Researcher: The target is a DUF4314 domain-containing protein from Lysinibacillus: MSAFIQELVEGRKAIFVGGATVITRRGIDDPYSPIKEGTKGKVMHVDDIGTVHIFWENGLCLGAALEDNVEIYV

The starting nanobody, numbered sequentially like the target, is: EVQLQASGGGLVQAGGSLRLSCAASRSNFRILFMGWYRQAPGKQRELVASIYSNGSTDYPDSVKGRFAISRDNAENTVYLQMNSLKPEDTAVYYCNTWVDGGEDFWGQGTQVTVSS

In silico complex, binder last:
Amino acid sequence: MSAFIQELVEGRKAIFVGGATVITRRGIDDPYSPIKEGTKGKVMHVDDIGTVHIFWENGLCLGAALEDNVEIYV
Amino acid sequence: EVQLQASGGGLVQAGGSLRLSCAASRSNFRILFMGWYRQAPGKQRELVASIYSNGSTDYPDSVKGRFAISRDNAENTVYLQMNSLKPEDTAVYYCNTWVDGGEDFWGQGTQVTVSS
């Protein structure tokens, strides 16, 4: 993993702390567990490849990769 | 509104154990998440244990293997078993619930002090 990617991952760990509330404003298109736009979630943790593991309010667990739409909600 | 009552804090020697309890009031909200946070003076509040409506649990590395969260569904109560306590675990511990619609509710804190 390049140093640039490692810095991005560390940045996500600092932003998406466990227990933070997040939202996906564009949704996450997943073939198994799609998350529709406007869905809120609770951050579980961020793993070493930068995936934010999220428990979504619809009851699904789906990680948001570096390219997925997720942001801190309030 | 969900009202939360946390209890079980206290003073304990390093290496000791404590069990915290958090009772949630009955409400029309569907509880999606119950968690324990802690905040030490001058530090940000951090999540130290979580239990989700699907039964899964999660912990940060700083407490993994030492802390265990459990839930009594019949009583709307969650517990935090804290073992092998260290002085750095000293903090005010808060319980929290997150409900459908995305709203958080917080209990009053309970002080845990671990003597060196």

Modeller: Every structure and outcome here comes from prediction, not from measured affinity.

Researcher: How does the first round go, with N54->L, D58->W and W98->E in the nanobody?

Modeller: It ranks far worse. Originally, CDR2's N54 rests on target F55, its D58 hydrogen-bonds to target H45, and CDR3's W98 covers target K40, G41, K42 and E57. The variant has no reliable placement. Putting a carboxylate near E57 may hurt, but the three effects are inseparable.

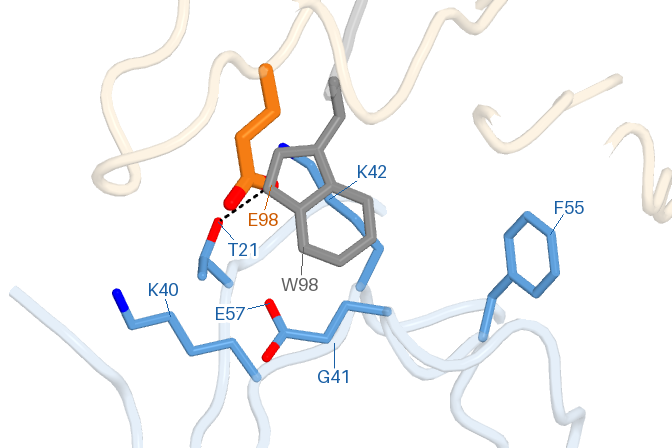
W98->E, with the old side chain gray, the new one orange, and target T21, K40, G41, K42, F55 and E57 blue. These views use one predicted model apiece and draw its polar contacts as dashes; the description keeps to bonds found in a majority of the models.

Researcher: What about S53->Y with W98->H?

Modeller: That is a far poorer predicted binder, with an uncertain pose. Binder S53 only grazes target F55 beforehand. Histidine may cover W98's patch inadequately, or tyrosine may crowd CDR2.

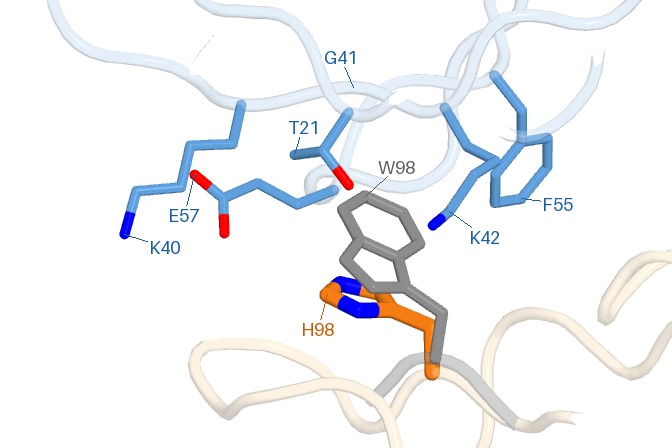
W98->H, overlaid on the earlier pose, beside target T21, K40, G41, K42, F55 and E57.

Researcher: And G101->R with D104->N, both in CDR3?

Modeller: They are expected to hurt greatly. G101's backbone originally hydrogen-bonds to target K40, and D104 forms a salt bridge with target K42. The new contacts are unclear, but removing negative charge and adding positive charge probably suits these lysines badly.

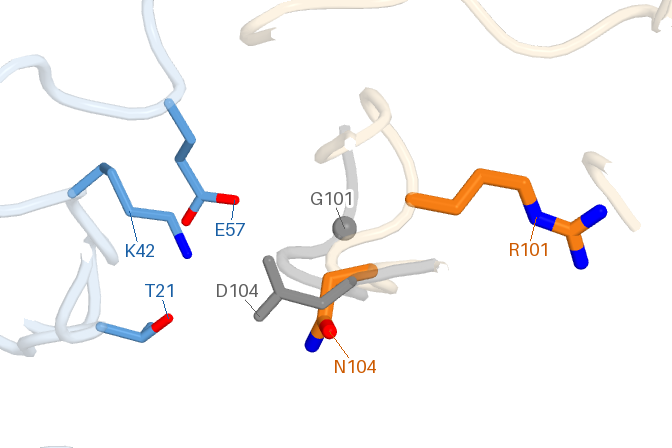
G101->R and D104->N, overlaid on the earlier pose, beside target T21, K42 and E57.

Researcher: How do F33->S, Y52->L and S53->D fare?

Modeller: They rank worse, with no dependable pose. CDR1's F33 starts against target K42, and CDR2's Y52 against target M44 and F55, which binder S53 also brushes. Losing both rings plausibly removes useful packing.

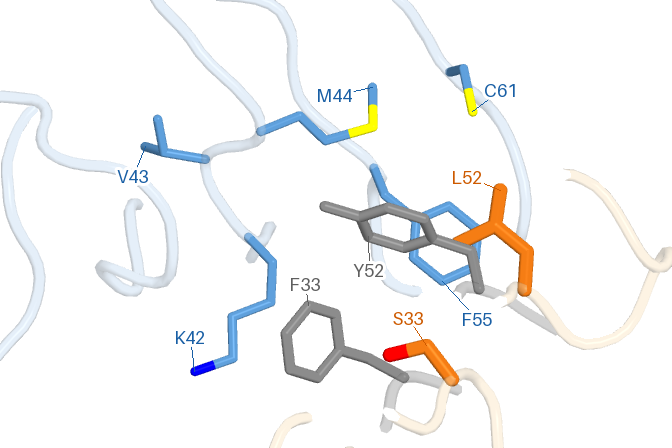
Y52->L and F33->S near target K42, V43, M44, F55 and C61.

Researcher: What do L32->H and S53->T do?

Modeller: They give a poorer predicted binder. CDR1's L32 originally leans on target E57, while S53 is peripheral. Without a trustworthy new pose, the contacts don't explain the decline.

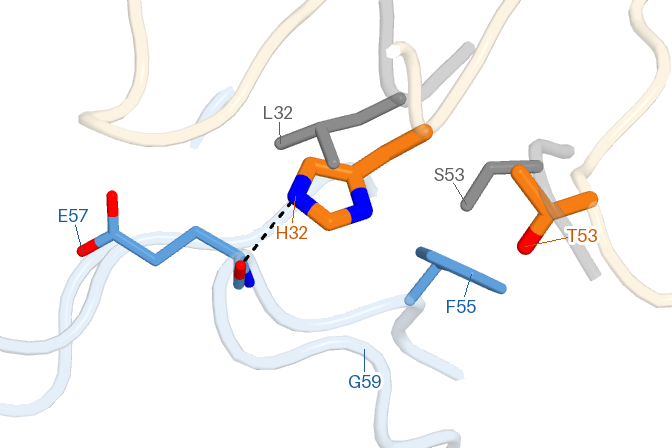
L32->H and S53->T near target F55, E57 and G59.

Researcher: And Y52->D alone?

Modeller: It is expected to hurt, so the starting design remains the current lead. The variant's placement is uncertain, but a short, charged side chain seems a poor substitute for a ring against the target's hydrophobic M44 and F55.

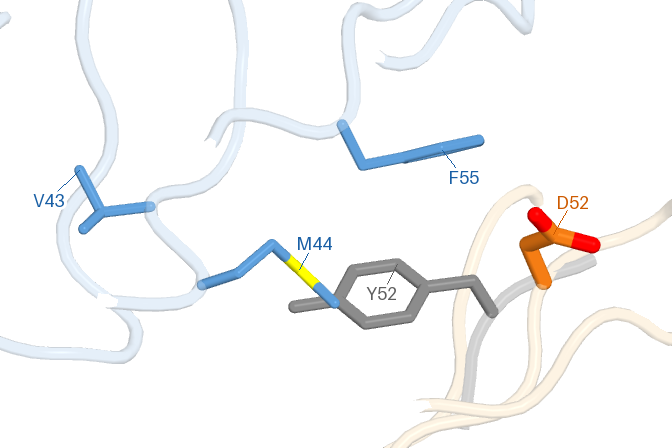
Y52->D beside target V43, M44 and F55.

Researcher: What happens with D58->V and W98->F?

Modeller: The pair ranks better and becomes the current lead. V58 gives up the hydrogen bond to target H45 and just reaches target M44. F98 keeps tryptophan's contacts with target K40, G41, K42 and E57. Elsewhere, binder F33 gains packing on target G19, while binder Y52 and D104 gain hydrogen bonds to the target's V43 backbone and T21, respectively. Smaller side chains may let the surfaces settle closer, though neither replacement can be credited alone.

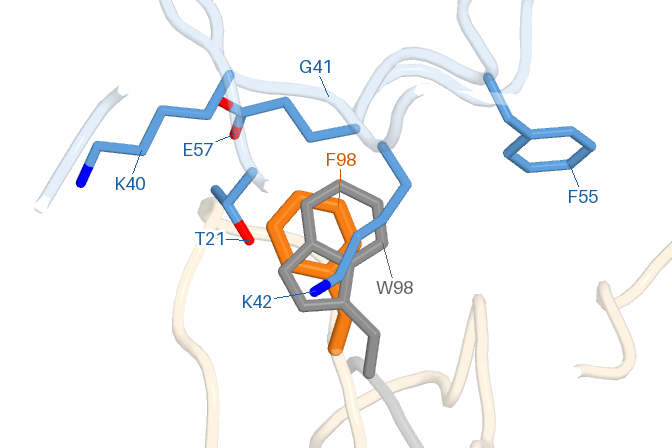
W98->F beside target T21, K40, G41, K42, F55 and E57.

Researcher: From there, what about L32->K and Y52->M?

Modeller: This round ranks worse and yields no reliable pose. In the current lead, L32 lies against target F55 and E57, and Y52 against target K42, M44 and F55. Methionine lacks both the flat ring and the hydroxyl for bonding to target V43, and lysine may suit F55 less than leucine does.

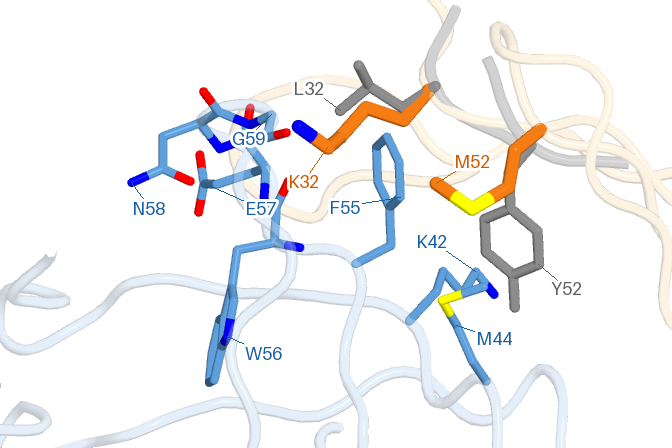
Y52->M and L32->K, overlaid on the earlier pose, near target K42, M44, F55, W56, E57, N58 and G59.

Researcher: And S56->W, F98->D and D104->L?

Modeller: Together they make a much poorer predicted binder, whose contacts are unresolved. CDR2's S56 only skims target M44 beforehand, but F98 covers the target's K40 to K42 stretch and D104 bonds to target T21 and K42. Aspartate probably cannot replace that packing, and leucine cannot make those polar bonds.

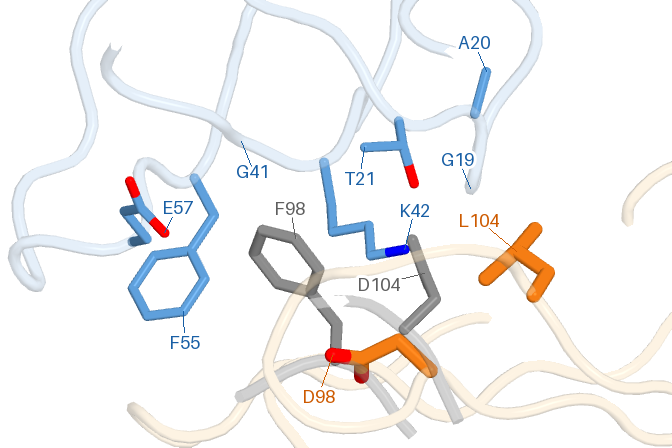
F98->D and D104->L near target G19, A20, T21, G41, K42, F55 and E57.

Researcher: What does F33->Y do?

Modeller: It ranks about the same and is not carried forward. Either ring sits against target G19 and K42, so the hydroxyl appears to add little.

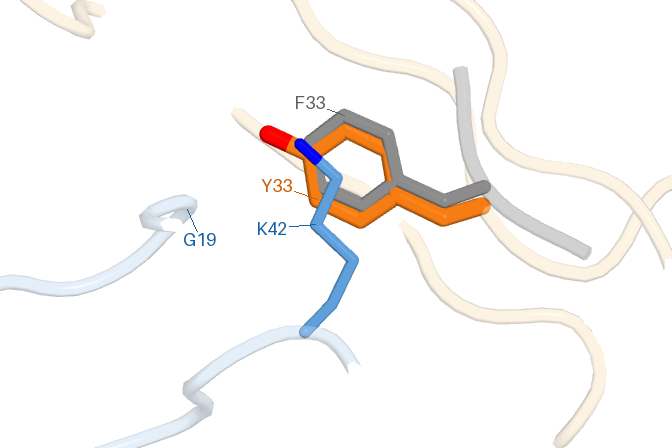
F33->Y beside target G19 and K42.

Researcher: How about Y52->F, S56->T and N96->D?

Modeller: These are expected to help, and all three enter the current lead. F52 loses the hydrogen bond to target V43 but stays against K42, M44 and F55. T56 packs on target M44, which serine only skims. In CDR3, N96's faint contact with target K42 becomes a salt bridge from D96. Charge pairing and extra packing could both contribute.

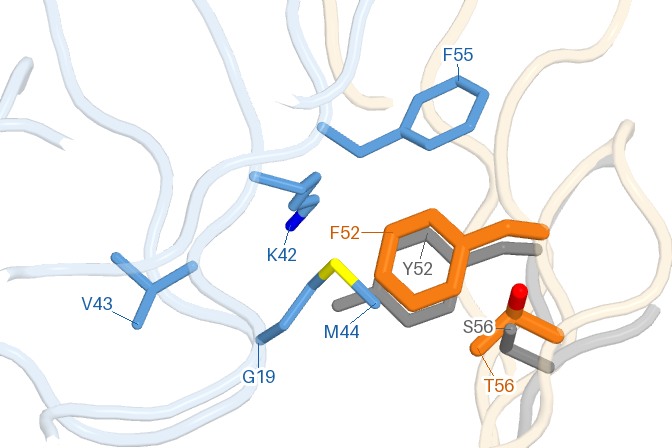
Y52->F and S56->T near target G19, K42, V43, M44 and F55.

Researcher: And F33->I?

Modeller: It ranks far worse. I33 still meets target K42, but trades G19 for F55. Binder F52 loses target K42, binder N54 loses target F55, and D96's salt bridge disappears. Binder L47 gains packing on target G19 and binder G102 a backbone hydrogen bond to target E57, apparently without compensating. The flat ring may help organize the contacts around K42.

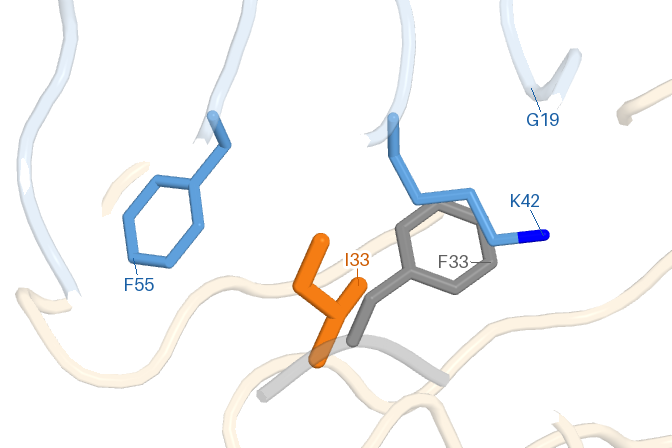
F33->I beside target G19, K42 and F55.

Researcher: What comes of L32->Y, F33->L and F52->S?

Modeller: The result is a far poorer predicted binder with no dependable placement. Two rings that flank target K42 are gone, which likely matters, though replacing leucine with a bulkier tyrosine beside target F55 and E57 could also contribute.

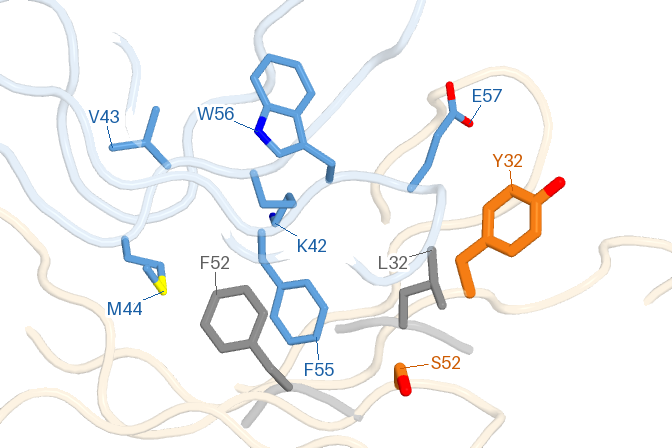
L32->Y and F52->S near target K42, V43, M44, F55, W56 and E57.

Researcher: What about G101->S?

Modeller: It ranks better and joins the current lead. Just before this replacement, G101's backbone hydrogen-bonds to target E57, whereas S101 only brushes that residue. The contacts don't explain the gain; serine might restrain the loop, but that is conjecture.

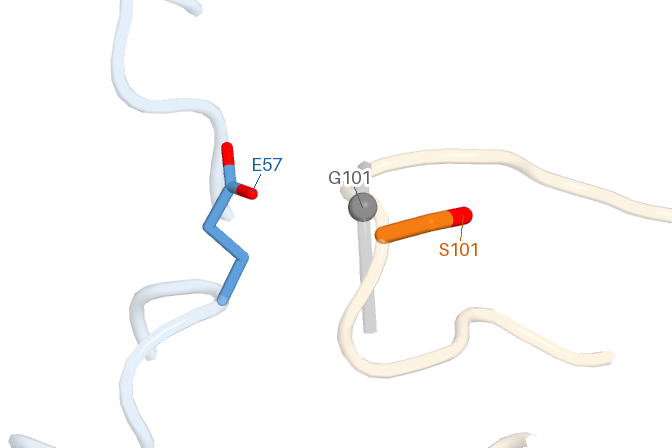
G101->S beside target E57.

Researcher: And F33->W, S53->I and G102->I?

Modeller: They are expected to hurt badly. Beforehand, F33 fits against target G19 and K42, S53 grazes target F55, and CDR3's G102 lightly meets target K40 and E57. All three grow, so crowding is plausible, but the new pose is too uncertain to tell.

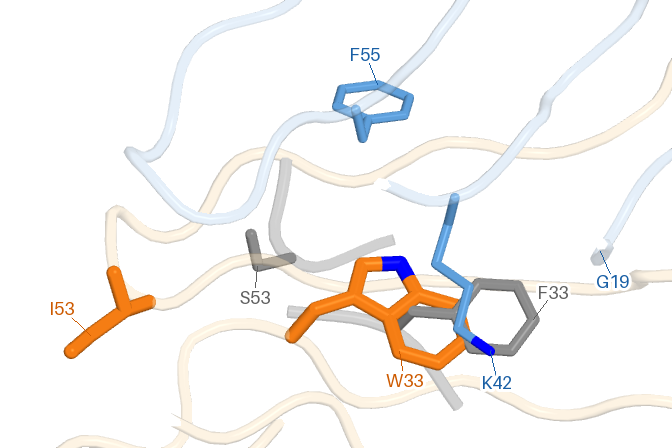
F33->W and S53->I near target G19, K42 and F55.

Researcher: How does D96->N with S101->Y compare?

Modeller: It ranks worse. The salt bridge to target K42 fades to a slight contact, while Y101, like serine, hardly reaches target E57. Binder G102 gains a backbone hydrogen bond to target K40. The lost charge is the likelier cause, although this round doesn't isolate it.

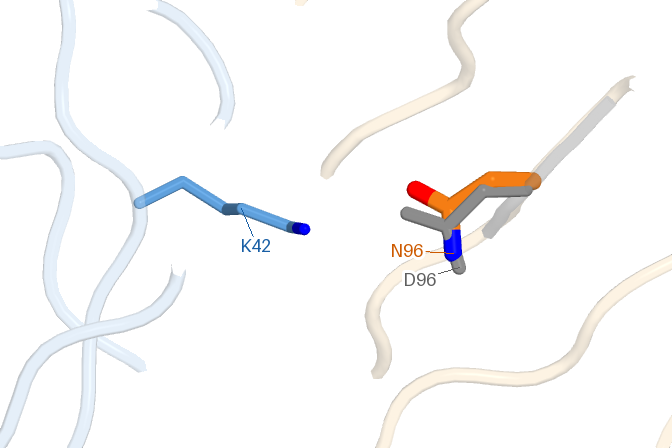
D96->N beside target K42.

Researcher: And F52->I, D96->Q and F98->Q?

Modeller: That combination is a much poorer predicted binder, with no reliable pose. All three positions engage target K42 in the current lead, so removing two rings and a charge probably dismantles much of its surroundings.

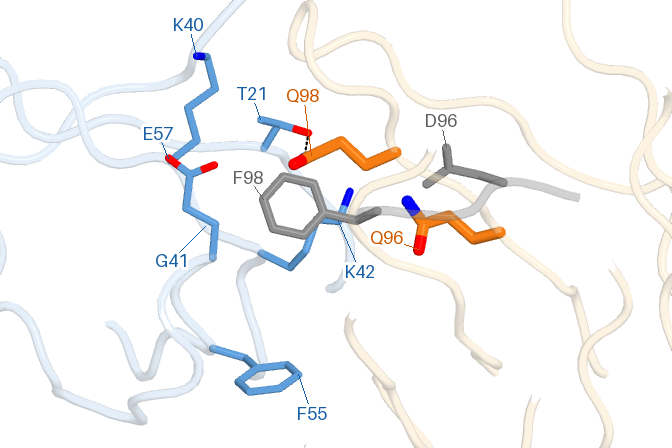
F98->Q and D96->Q near target T21, K40, G41, K42, F55 and E57.

Researcher: Which design is best overall?

Modeller: The one carrying Y52->F, S56->T, D58->V, N96->D, W98->F and G101->S. It ranks far better than the start and has a confident predicted interface: EVQLQASGGGLVQAGGSLRLSCAASRSNFRILFMGWYRQAPGKQRELVASIFSNGTTVYPDSVKGRFAISRDNAENTVYLQMNSLKPEDTAVYYCDTFVDSGEDFWGQGTQVTVSS

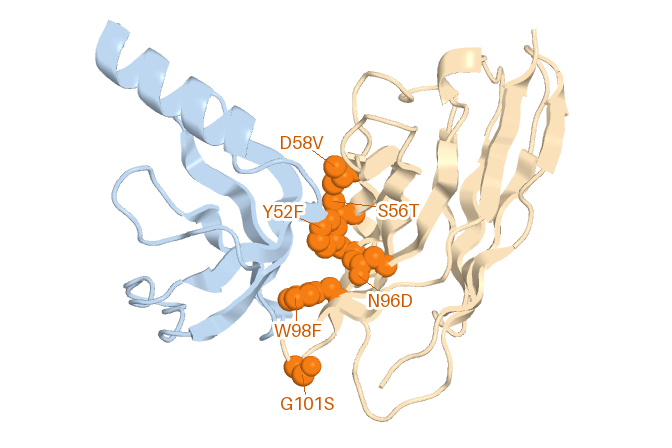
The whole final complex, with the target pale blue, the binder pale orange, and side chains that differ from the start as orange spheres.

Researcher: So what does this target want from a binder?

Modeller: The predictions favor surrounding target K42 with rings and negative charges. Binder F33, F52 and F98 pack against that lysine, while D96 and D104 form salt bridges with it. Phenylalanine suits all three ring positions, and tyrosine does about as well at 33.

Around this core, they favor nonpolar contact with target M44 and F55, supplied by binder F52, T56 and L32, with N54 also resting on F55. Framework Y37 and L47 meet the target's G18 and G19 patch, though no round varies them. Serine is preferred to glycine at binder position 101, for unclear reasons.

The clearest things to avoid are isoleucine at binder position 33 and aspartate at 52. Designs with polar or acidic residues at 98, no negative charge at 104, or a return to a neutral residue at 96 also rank worse, but that evidence comes only from combined replacements.